Designing a minibinder against TrmO

The target was the bacterial tRNA (N6-threonylcarbamoyladenosine(37)-N6)-methyltransferase TrmO.

Target sequence: MSNDNKDFVFYPIGYIRSSYREQTGTPIQANLGEPETAEVRVLEQYRDGLSDLEGFSHVWLITWLDRGKPFELLTIPYRDTIKRGLFATRAPSRPNPIGISCTRLIRVEKTTGVLHLAGIDLLDFTPVLDIKPYIPAVDAFPEASSGWFMSGTNRTRADERFQPDE

Starting minibinder: MTRKERLIEALLKVVLEYYPITDEEEAVDMMEEYSFKELVITLRKYKKYAEESGNEAALELMSGEEYQEFLSEDVEEEEE

Predicted structure:
């Protein structure tokens, strides 16, 4: 089998850090009644791309999820008993383990390459492949249906990795 | 090497079992900003996640004697 002409190469533009450290200067604003926060540390060579990102209240993060266990095309989602098609889930074990997260952008430190975000459930050092602004007029579909996910009795969370419920 | 530097090297090897990191110097720089205690906690999170996700390579790596020493640390507040 030859798939050589379809190889894709991805490079991280930054990495997740899930906790604040005082020695790096204080993002005091993260303590003003905000819940837990996280950061994306953007590599120096990409920091100019952060221009004009401040002002968007939310951003999409495109991440590379872990290489944990092998994927299965029919899998039982977290806290469920029925096998579902993998692409109807957000399970991290998938052929290309790309994650998507939308979260609030608190602050941009362009010179040091730090994005301060509302907390996300990702391990420290998770690679970030891309950052895009969230644009409500284009990205939001509040009237959309959620298939089997809504029938699971919890509709308060769409999850990033594995948080369907409670 | 300091004890913290050895932990950073150990943690980096575990992280590489999960993610392709193309700029190891940047990852190490981030780890240097952590305290020793925070690095131990991070390593424990990776071990717990490896157990839950079934990452056999990461589990085998962390079964090594040096990792077990770090994982068993009684982490407490360091010097001021």
């Amino acid at each position: 089998m030859s798939n050589d002409n379809k190889d894709f190469v991805f490079y991280p533009i930054g990495y997740i850090r899930s906790s604040y450290r005082e020695q790096t200067g204080t993002p005091i604003q993260a303590n003003l009644g905000e819940p837990e926060t996280a950061e994306v540390r953007v590599l120096e060579q990409y920091r100019d791309g952060l221009s004009d990102l401040e002002g968007f209240s939310h951003v999409w993060l495109i991440t590379w999820l872990d290489r944990g266990k092998p994927f299965e095309l029919l899998t039982i989602p977290y806290r469920d008993t029925i096998k579902r098609g993998l692409f109807a889930t957000r399970a991290p074990s998938r052929p290309n383990p790309i994650g998507i997260s939308c979260t609030r952008l608190i602050r941009v430190e362009k010179t040091t390459g730090v994005l301060h975000l509302a907390g996300i459930d990702l391990l420290d050092f998770t690679p970030v492949l891309d950052i895009k602004p969230y644009i409500p007029a284009v990205d939001a579909f509040p009237e959309a249906s959620s298939g089997w996910f809504m029938s699971g009795t919890n509709r308060t969370r769409a999850d990033e990795r594995f948080q369907p419920d409670e | 090497m300091t004890r913290k530097e050895r932990l950073i090297e150990a943690l980096l090897k575990v992280v590489l079992e999960y993610y392709p990191i193309t700029d190891e110097e940047e990852a190490v720089d981030m780890m240097e900003e952590y305290s020793f205690k925070e690095l131990v906690i991070t390593l424990r999170k990776y071990k717990k996640y490896a157990e839950e996700s079934g990452n056999e390579a990461a589990l085998e790596l962390m079964s090594g004697e040096e990792y077990q020493e770090f994982l068993s640390e009684d982490v407490e507040e360091e010097e001021e």

Every structure and binding outcome here was predicted by computer, and none was measured.

1. Changing the binder's Tyr19 to Glu and Tyr34 to Ala sharply reduced predicted binding. Both sat in loops. Tyr19 had nestled among the target's Trp64, Leu65, Phe125, Thr126 and Pro127, hydrogen bonding to Thr126, while Tyr34 had covered Arg17, Asp124 and Phe125, hydrogen bonding to Asp124. The mutant could not be placed reliably on the target. Losing either ring could plausibly have been costly, and the starting design remained the current lead.

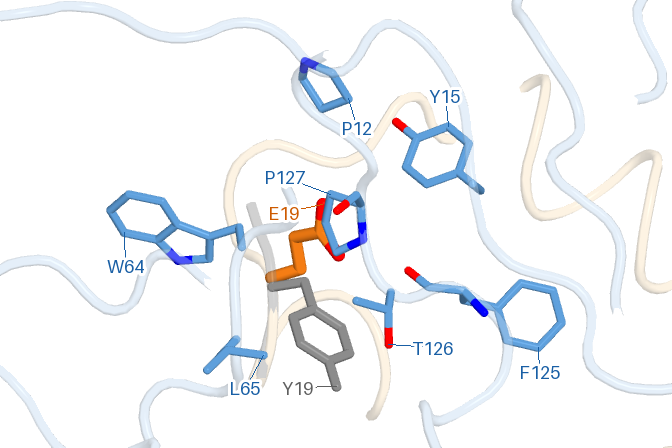
Tyr19 to Glu, overlaid on the earlier complex near TrmO's Trp64, Phe125 and Pro127, with the old side chain gray, the new one orange and target residues blue. Only one of the repeated predictions is pictured each time, with dashes for its possible hydrogen bonds; the discussion ignores those that don't recur across predictions.

2. With Glu33 to Arg, Tyr34 to Leu and Thr42 to Ile, computed binding went far down. Glu33, in the binder's second helix, had formed salt bridges with the target's Arg17 and Arg41, and Thr42, in the third, had touched Phe125. No dependable complex emerged. Arginine would be expected to repel those target arginines, and leucine lacks tyrosine's hydroxyl, but the separate effects were unknown.

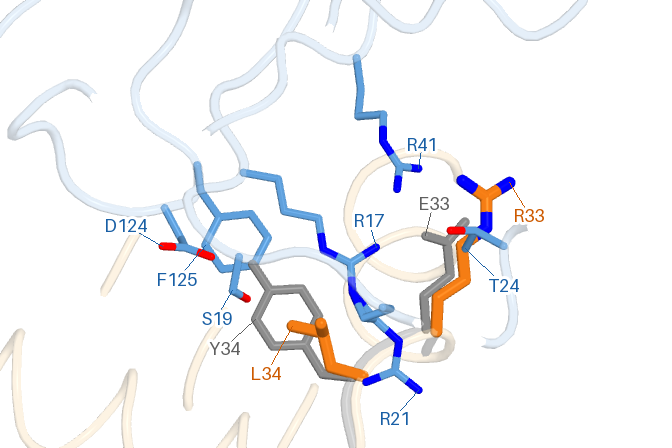
Tyr34 to Leu and Glu33 to Arg, overlaid on the earlier complex beside the target's Arg17, Arg41 and Asp124.

3. Pro20 to Trp together with Tyr34 to Ala made a much poorer predicted binder. Pro20, in the loop after the binder's first helix, had rested against the target's Trp64. The mutant's position on TrmO was uncertain. A bulky tryptophan might have disturbed the loop, though removing the Tyr34 ring could have been enough by itself.

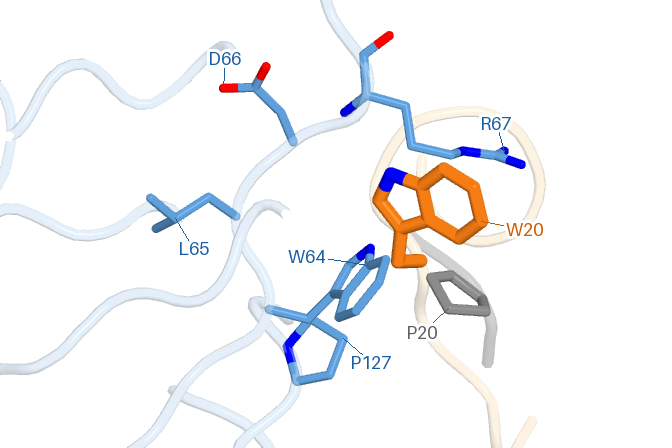
Pro20 to Trp, overlaid on the earlier complex near the target's Trp64 and Pro127.

4. Met30 to Phe, in the binder's second helix, reduced predicted binding. Phenylalanine met the same target residues as methionine: Tyr15, Arg41 and Phe125. Elsewhere, the binder's Glu38 gained a salt bridge to Arg17, but Tyr19, Ile21 and Thr22 lost touch with the target's Phe125, Tyr15 and Pro12, respectively. The rigid ring probably fitted less easily than flexible methionine, displacing the nearby binder loop.

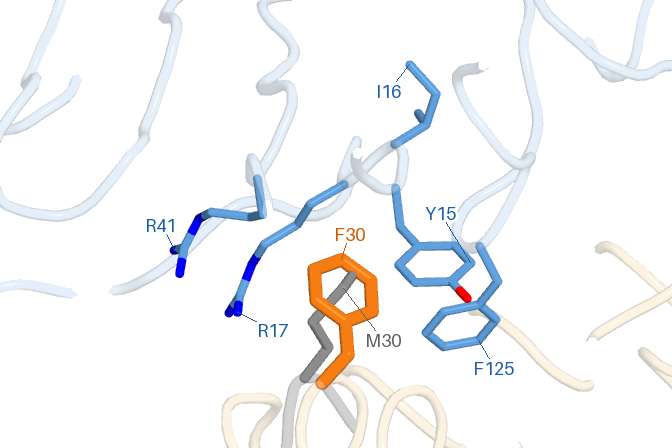
Met30 to Phe among the target's Tyr15, Arg41 and Phe125.

5. Computed binding dropped steeply with Glu38 to Ser, Thr42 to Ile and Asn55 to Leu. Glu38, in the binder's third helix, had paired with the target's Arg21, Thr42 had met Phe125, and Asn55, in the following loop, had lain against Gly68. The mutant had no trustworthy docked structure. Lost charge and lost polar groups were both possible causes, and no single substitution could be blamed.

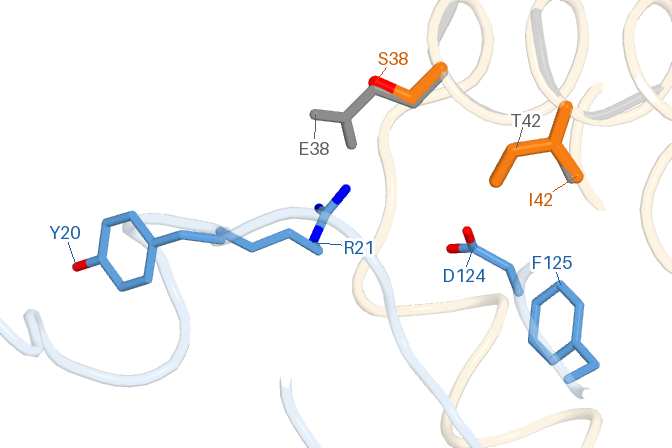
Thr42 to Ile and Glu38 to Ser, overlaid on the earlier complex near the target's Arg21 and Phe125.

6. Tyr49 to His, in the binder's third helix, greatly improved predicted binding. Tyrosine had touched the target's Asp66 and Leu123, whereas histidine kept only Leu123, and the binder shifted. Its Tyr18 reached Leu123, and Ile21 traded Tyr15 for Pro12 and Trp64. Pro20 left Trp64, and Leu16 lost a backbone hydrogen bond to Arg67. The smaller ring may have let the binder settle more comfortably. This mutant became the current lead.

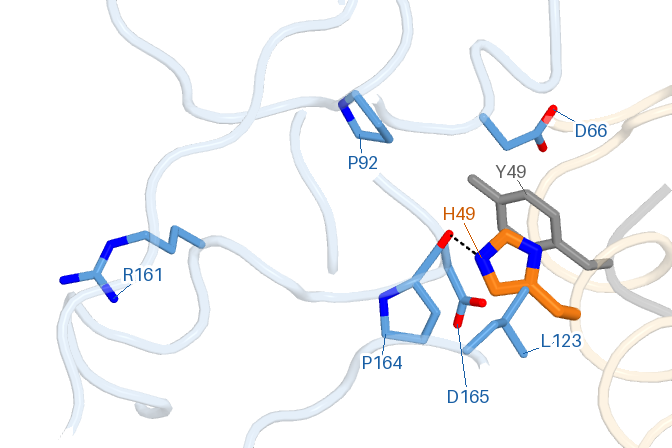
Tyr49 to His beside the target's Asp66 and Leu123.

7. Glu52 to Arg, further along that helix, left predicted binding essentially unchanged. Glutamate had no lasting target contact, and arginine only grazed Asp165. The binder's Glu38 and Thr42 picked up contacts with the target's Tyr20, although Glu38 also neared the similarly charged Glu22. Position 52 seemed too peripheral for its charge to matter much, and the substitution was not kept.

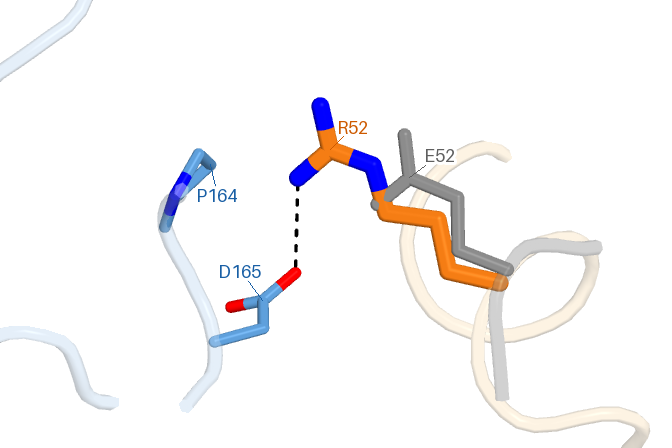
Glu52 to Arg near the target's Pro164 and Asp165.

8. Computed binding held about level after Glu79 to Gln. Neither side chain, in the binder's acidic tail, made a persistent contact with TrmO, which probably explained why removing the charge mattered so little. The current lead stayed.

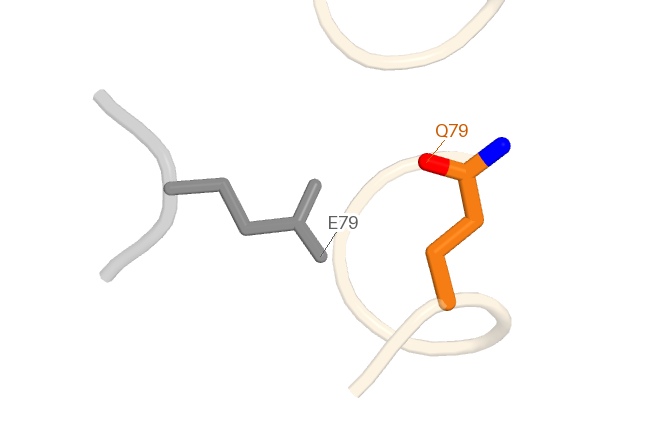
Glu79 to Gln, with the old binder overlaid on the new complex and no target residue near enough to draw.

9. Ile21 to Leu with Thr22 to Val, both in the loop after the binder's first helix, gave a better predicted binder. Leucine kept isoleucine's contacts with the target's Pro12, Trp64 and Pro127. Valine sat against Tyr15, which threonine had only brushed, while the binder's Thr42 lost Phe125. Replacing a hydroxyl with a methyl probably suited the aromatic surface of Tyr15. Both substitutions entered the current lead.

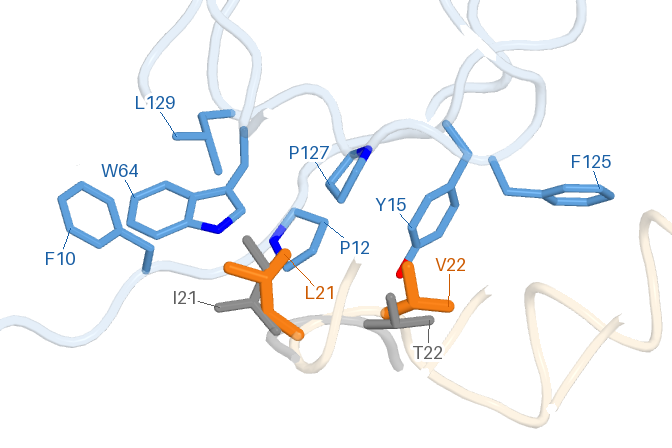
Ile21 to Leu and Thr22 to Val by the target's Pro12, Tyr15 and Trp64.

10. Glu26 to Ile, in the binder's second helix, made no real difference to predicted binding. Both side chains lay against the target's Tyr15 and Leu43, and the binder's Met30 lost its contact with Arg41. Glutamate's carbon chain may already have supplied the useful nonpolar surface. The current lead kept Glu26.

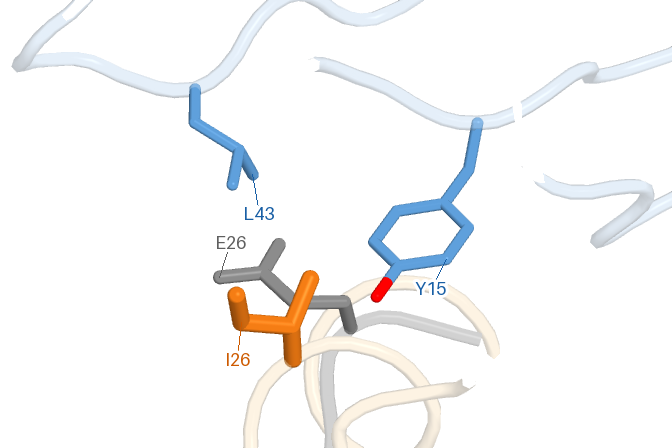
Glu26 to Ile next to the target's Tyr15 and Leu43.

11. Tyr34 to Asp, Glu38 to His and Glu76 to Ala together sent computed binding far down. The binder's Tyr34 had still been covering the target's Arg17, Asp124 and Phe125, Glu38 had by now paired with Arg17, and Glu76, in the tail, had no regular partner. The mutant could not be docked with confidence. Aspartate would put a negative charge near Asp124 and histidine would weaken the pairing with Arg17, so either might have contributed.

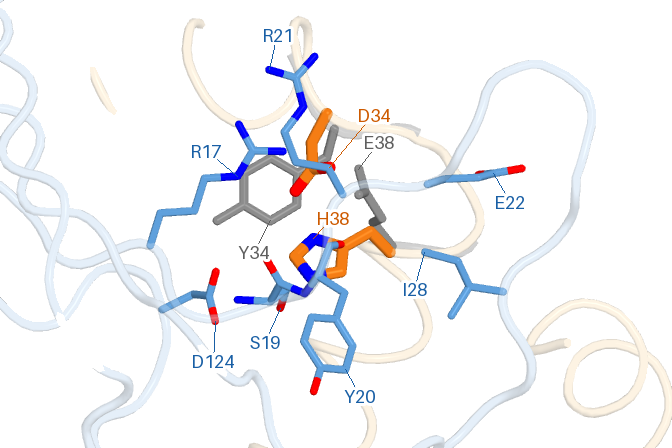
Glu38 to His and Tyr34 to Asp, overlaid on the earlier complex near the target's Arg17 and Asp124.

12. Predicted binding was about the same with Asp23 to Glu and Glu79 to Asp. The binder's loop residue 23 hydrogen bonded to the target's Tyr15 through backbone both before and after, so side-chain length probably mattered little. Tail residue 79 stayed unengaged. Neither substitution was carried forward.

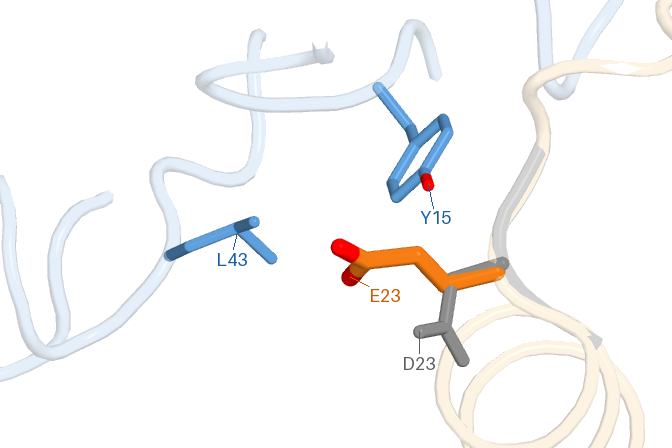
Asp23 to Glu near the target's Tyr15 and Leu43.

13. Leu21 to Ile, restoring the binder's original loop residue, left computed binding practically unchanged. Either isomer contacted the target's Pro12, Trp64 and Pro127, so this hydrophobic patch appeared to accept both shapes. That pointed to Val22 as the main source of the gain in mutant 9. Leu21 stayed in the current lead.

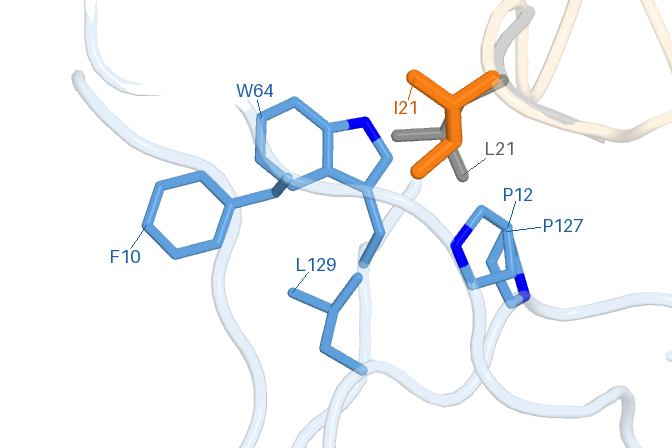
Leu21 to Ile against the target's Pro12, Trp64 and Pro127.

14. Computed binding went up with Leu11 to Asn, Tyr18 to Leu and Glu38 to Asp. In the binder's first helix, position 11 lost a marginal contact with the target's Phe125, and position 18 kept Asp66 but released Leu123. Asp38 gave up glutamate's salt bridge to Arg17, instead leaning on Arg21 and hydrogen bonding to its backbone. The binder's Ala27 reached Phe125, Met30 reached Arg17, and Tyr34 swapped Arg17 for Tyr20. The shorter acid may have suited the Arg21 loop, but the credit could not be divided. All three substitutions joined the current lead.

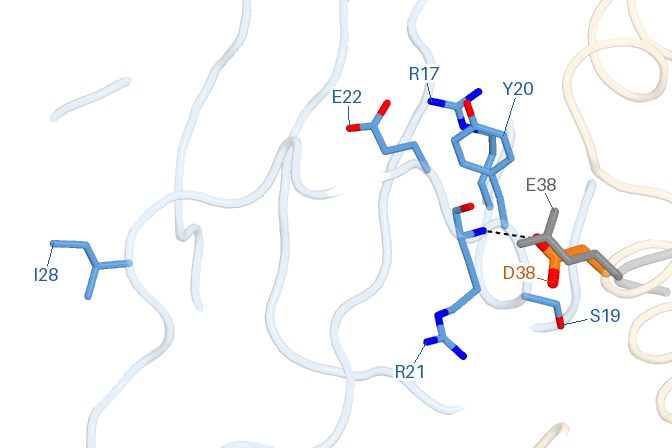
Glu38 to Asp beside the target's Arg17, Tyr20 and Arg21.

15. Glu33 to Gln with Lys48 to Arg produced a poorer predicted binder. The salt bridges from the binder's Glu33 to the target's Arg17 and Arg41 gave way to a hydrogen bond with Arg17. Its Asp38 and Lys45 also lost their hydrogen bonds to the Arg21 backbone and Ser19. Position 48, in the third helix, had no stable contact either way, making the missing charge at 33 the likelier cause. The current lead was retained.

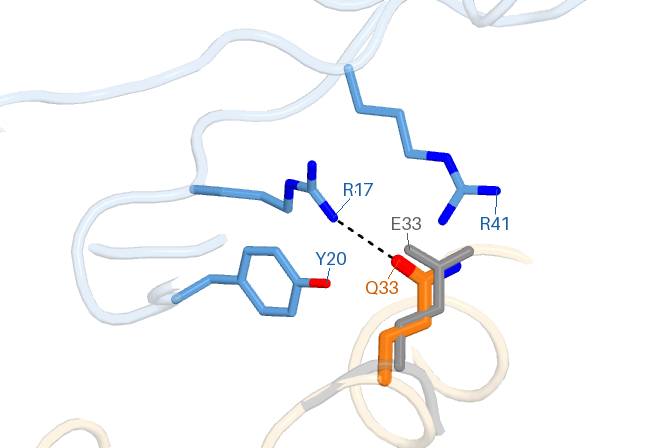
Glu33 to Gln facing the target's Arg17 and Arg41.

16. Val15 to Phe and Leu18 to Phe, both in the binder's first helix, reduced predicted binding by a wide margin. Position 15 still met the target's Phe125, and position 18 added Leu123 to its Asp66 contact. Despite some gains elsewhere, the binder's Tyr19 lost Phe125, Leu21 lost Trp64, and Asp23 lost its backbone hydrogen bond to Tyr15. The added bulk may have pushed this loop out of place. Earlier leads had accommodated tyrosine at 18, which cast more suspicion on Phe15, though it was not tested alone.

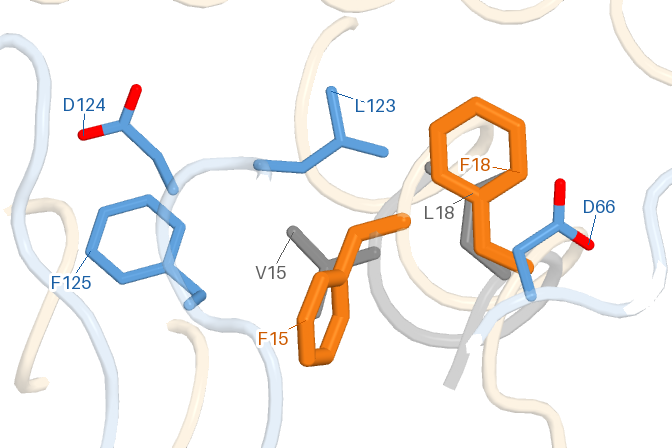
Leu18 to Phe and Val15 to Phe near the target's Asp66, Leu123 and Phe125.

17. Computed binding hardly moved with Ile41 to Glu, in the binder's third helix. Glutamate made fuller contact with the target's Ser19, which isoleucine had just skimmed, and the binder's Tyr34 regained Arg17. This edge position seemed to tolerate either a nonpolar or a charged side chain. Ile41 was kept.

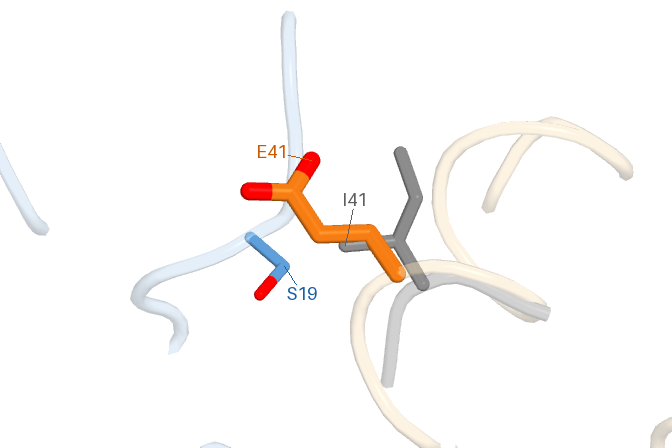
Ile41 to Glu beside the target's Ser19.

18. With Tyr34 to Trp and Asp38 to Met, predicted binding was reduced. Tryptophan still covered the target's Asp124 and Phe125 and traded Tyr20 for Arg17, but lost the hydrogen bond to Asp124. Methionine touched Glu22 in place of aspartate's hold on Arg21. The binder's Tyr19 gained Leu123, while Thr42 and Lys45 lost Asp124 and Ser19. The larger side chains apparently did not make up for the missing hydrogen bonds, though their individual effects were unresolved.

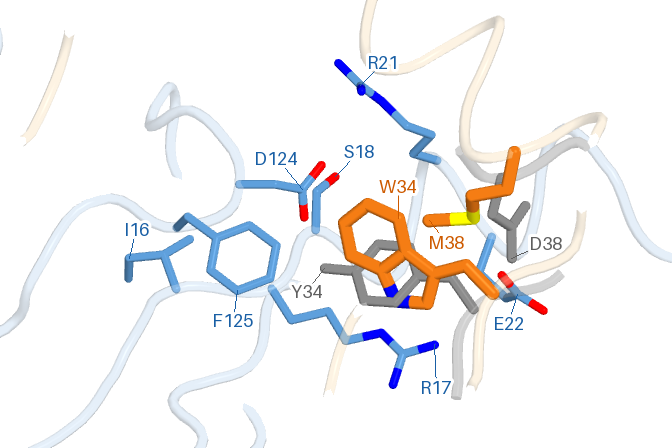
Tyr34 to Trp and Asp38 to Met near the target's Arg21, Glu22, Asp124 and Phe125.

The best design overall was mutant 14, a far better predicted binder than the start, with a confidently modelled interface. It carried Leu11 to Asn, Tyr18 to Leu, Ile21 to Leu, Thr22 to Val, Glu38 to Asp and Tyr49 to His.

Final minibinder: MTRKERLIEANLKVVLELYPLVDEEEAVDMMEEYSFKDLVITLRKYKKHAEESGNEAALELMSGEEYQEFLSEDVEEEEE

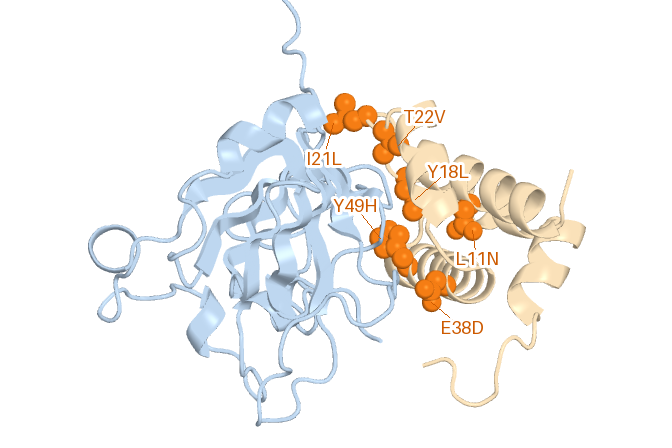
The whole final complex, with TrmO pale blue, the binder pale orange and side chains that differ from the start as orange spheres.

The predictions favor a binder that surrounds TrmO's Phe125 with well-fitting side chains, here Val15, Tyr19, Ala27, Met30, Met31 and Tyr34. The two tyrosines combine ring contact with hydrogen bonds to the target's Thr126 and Asp124. Every mutant that replaced either was a poorer predicted binder, although each carried other substitutions too. Alongside them, the predictions favor leucine or isoleucine at binder position 21 for the target's Pro12 and Trp64, and valine at 22 for Tyr15.

Around that core, the preferred polar residues are glutamate at binder position 33, facing the target's Arg17 and Arg41, and probably an acid at 38, with aspartate reaching the Arg21 backbone. Histidine at 49 gave the largest predicted gain. In the final model it lay against the target's Leu123 and, like the binder's Asn55, hydrogen bonded to Asp66, while the binder's Tyr46 bonded to the Asp124 backbone.

Binder positions 23, 26, 41, 52 and 79 tolerated the substitutions tried. The predictions argue against phenylalanine at 30, paired phenylalanines at 15 and 18, and, less directly, giving up the charge at 33 or the hydrogen bonds at 19, 34 and 38.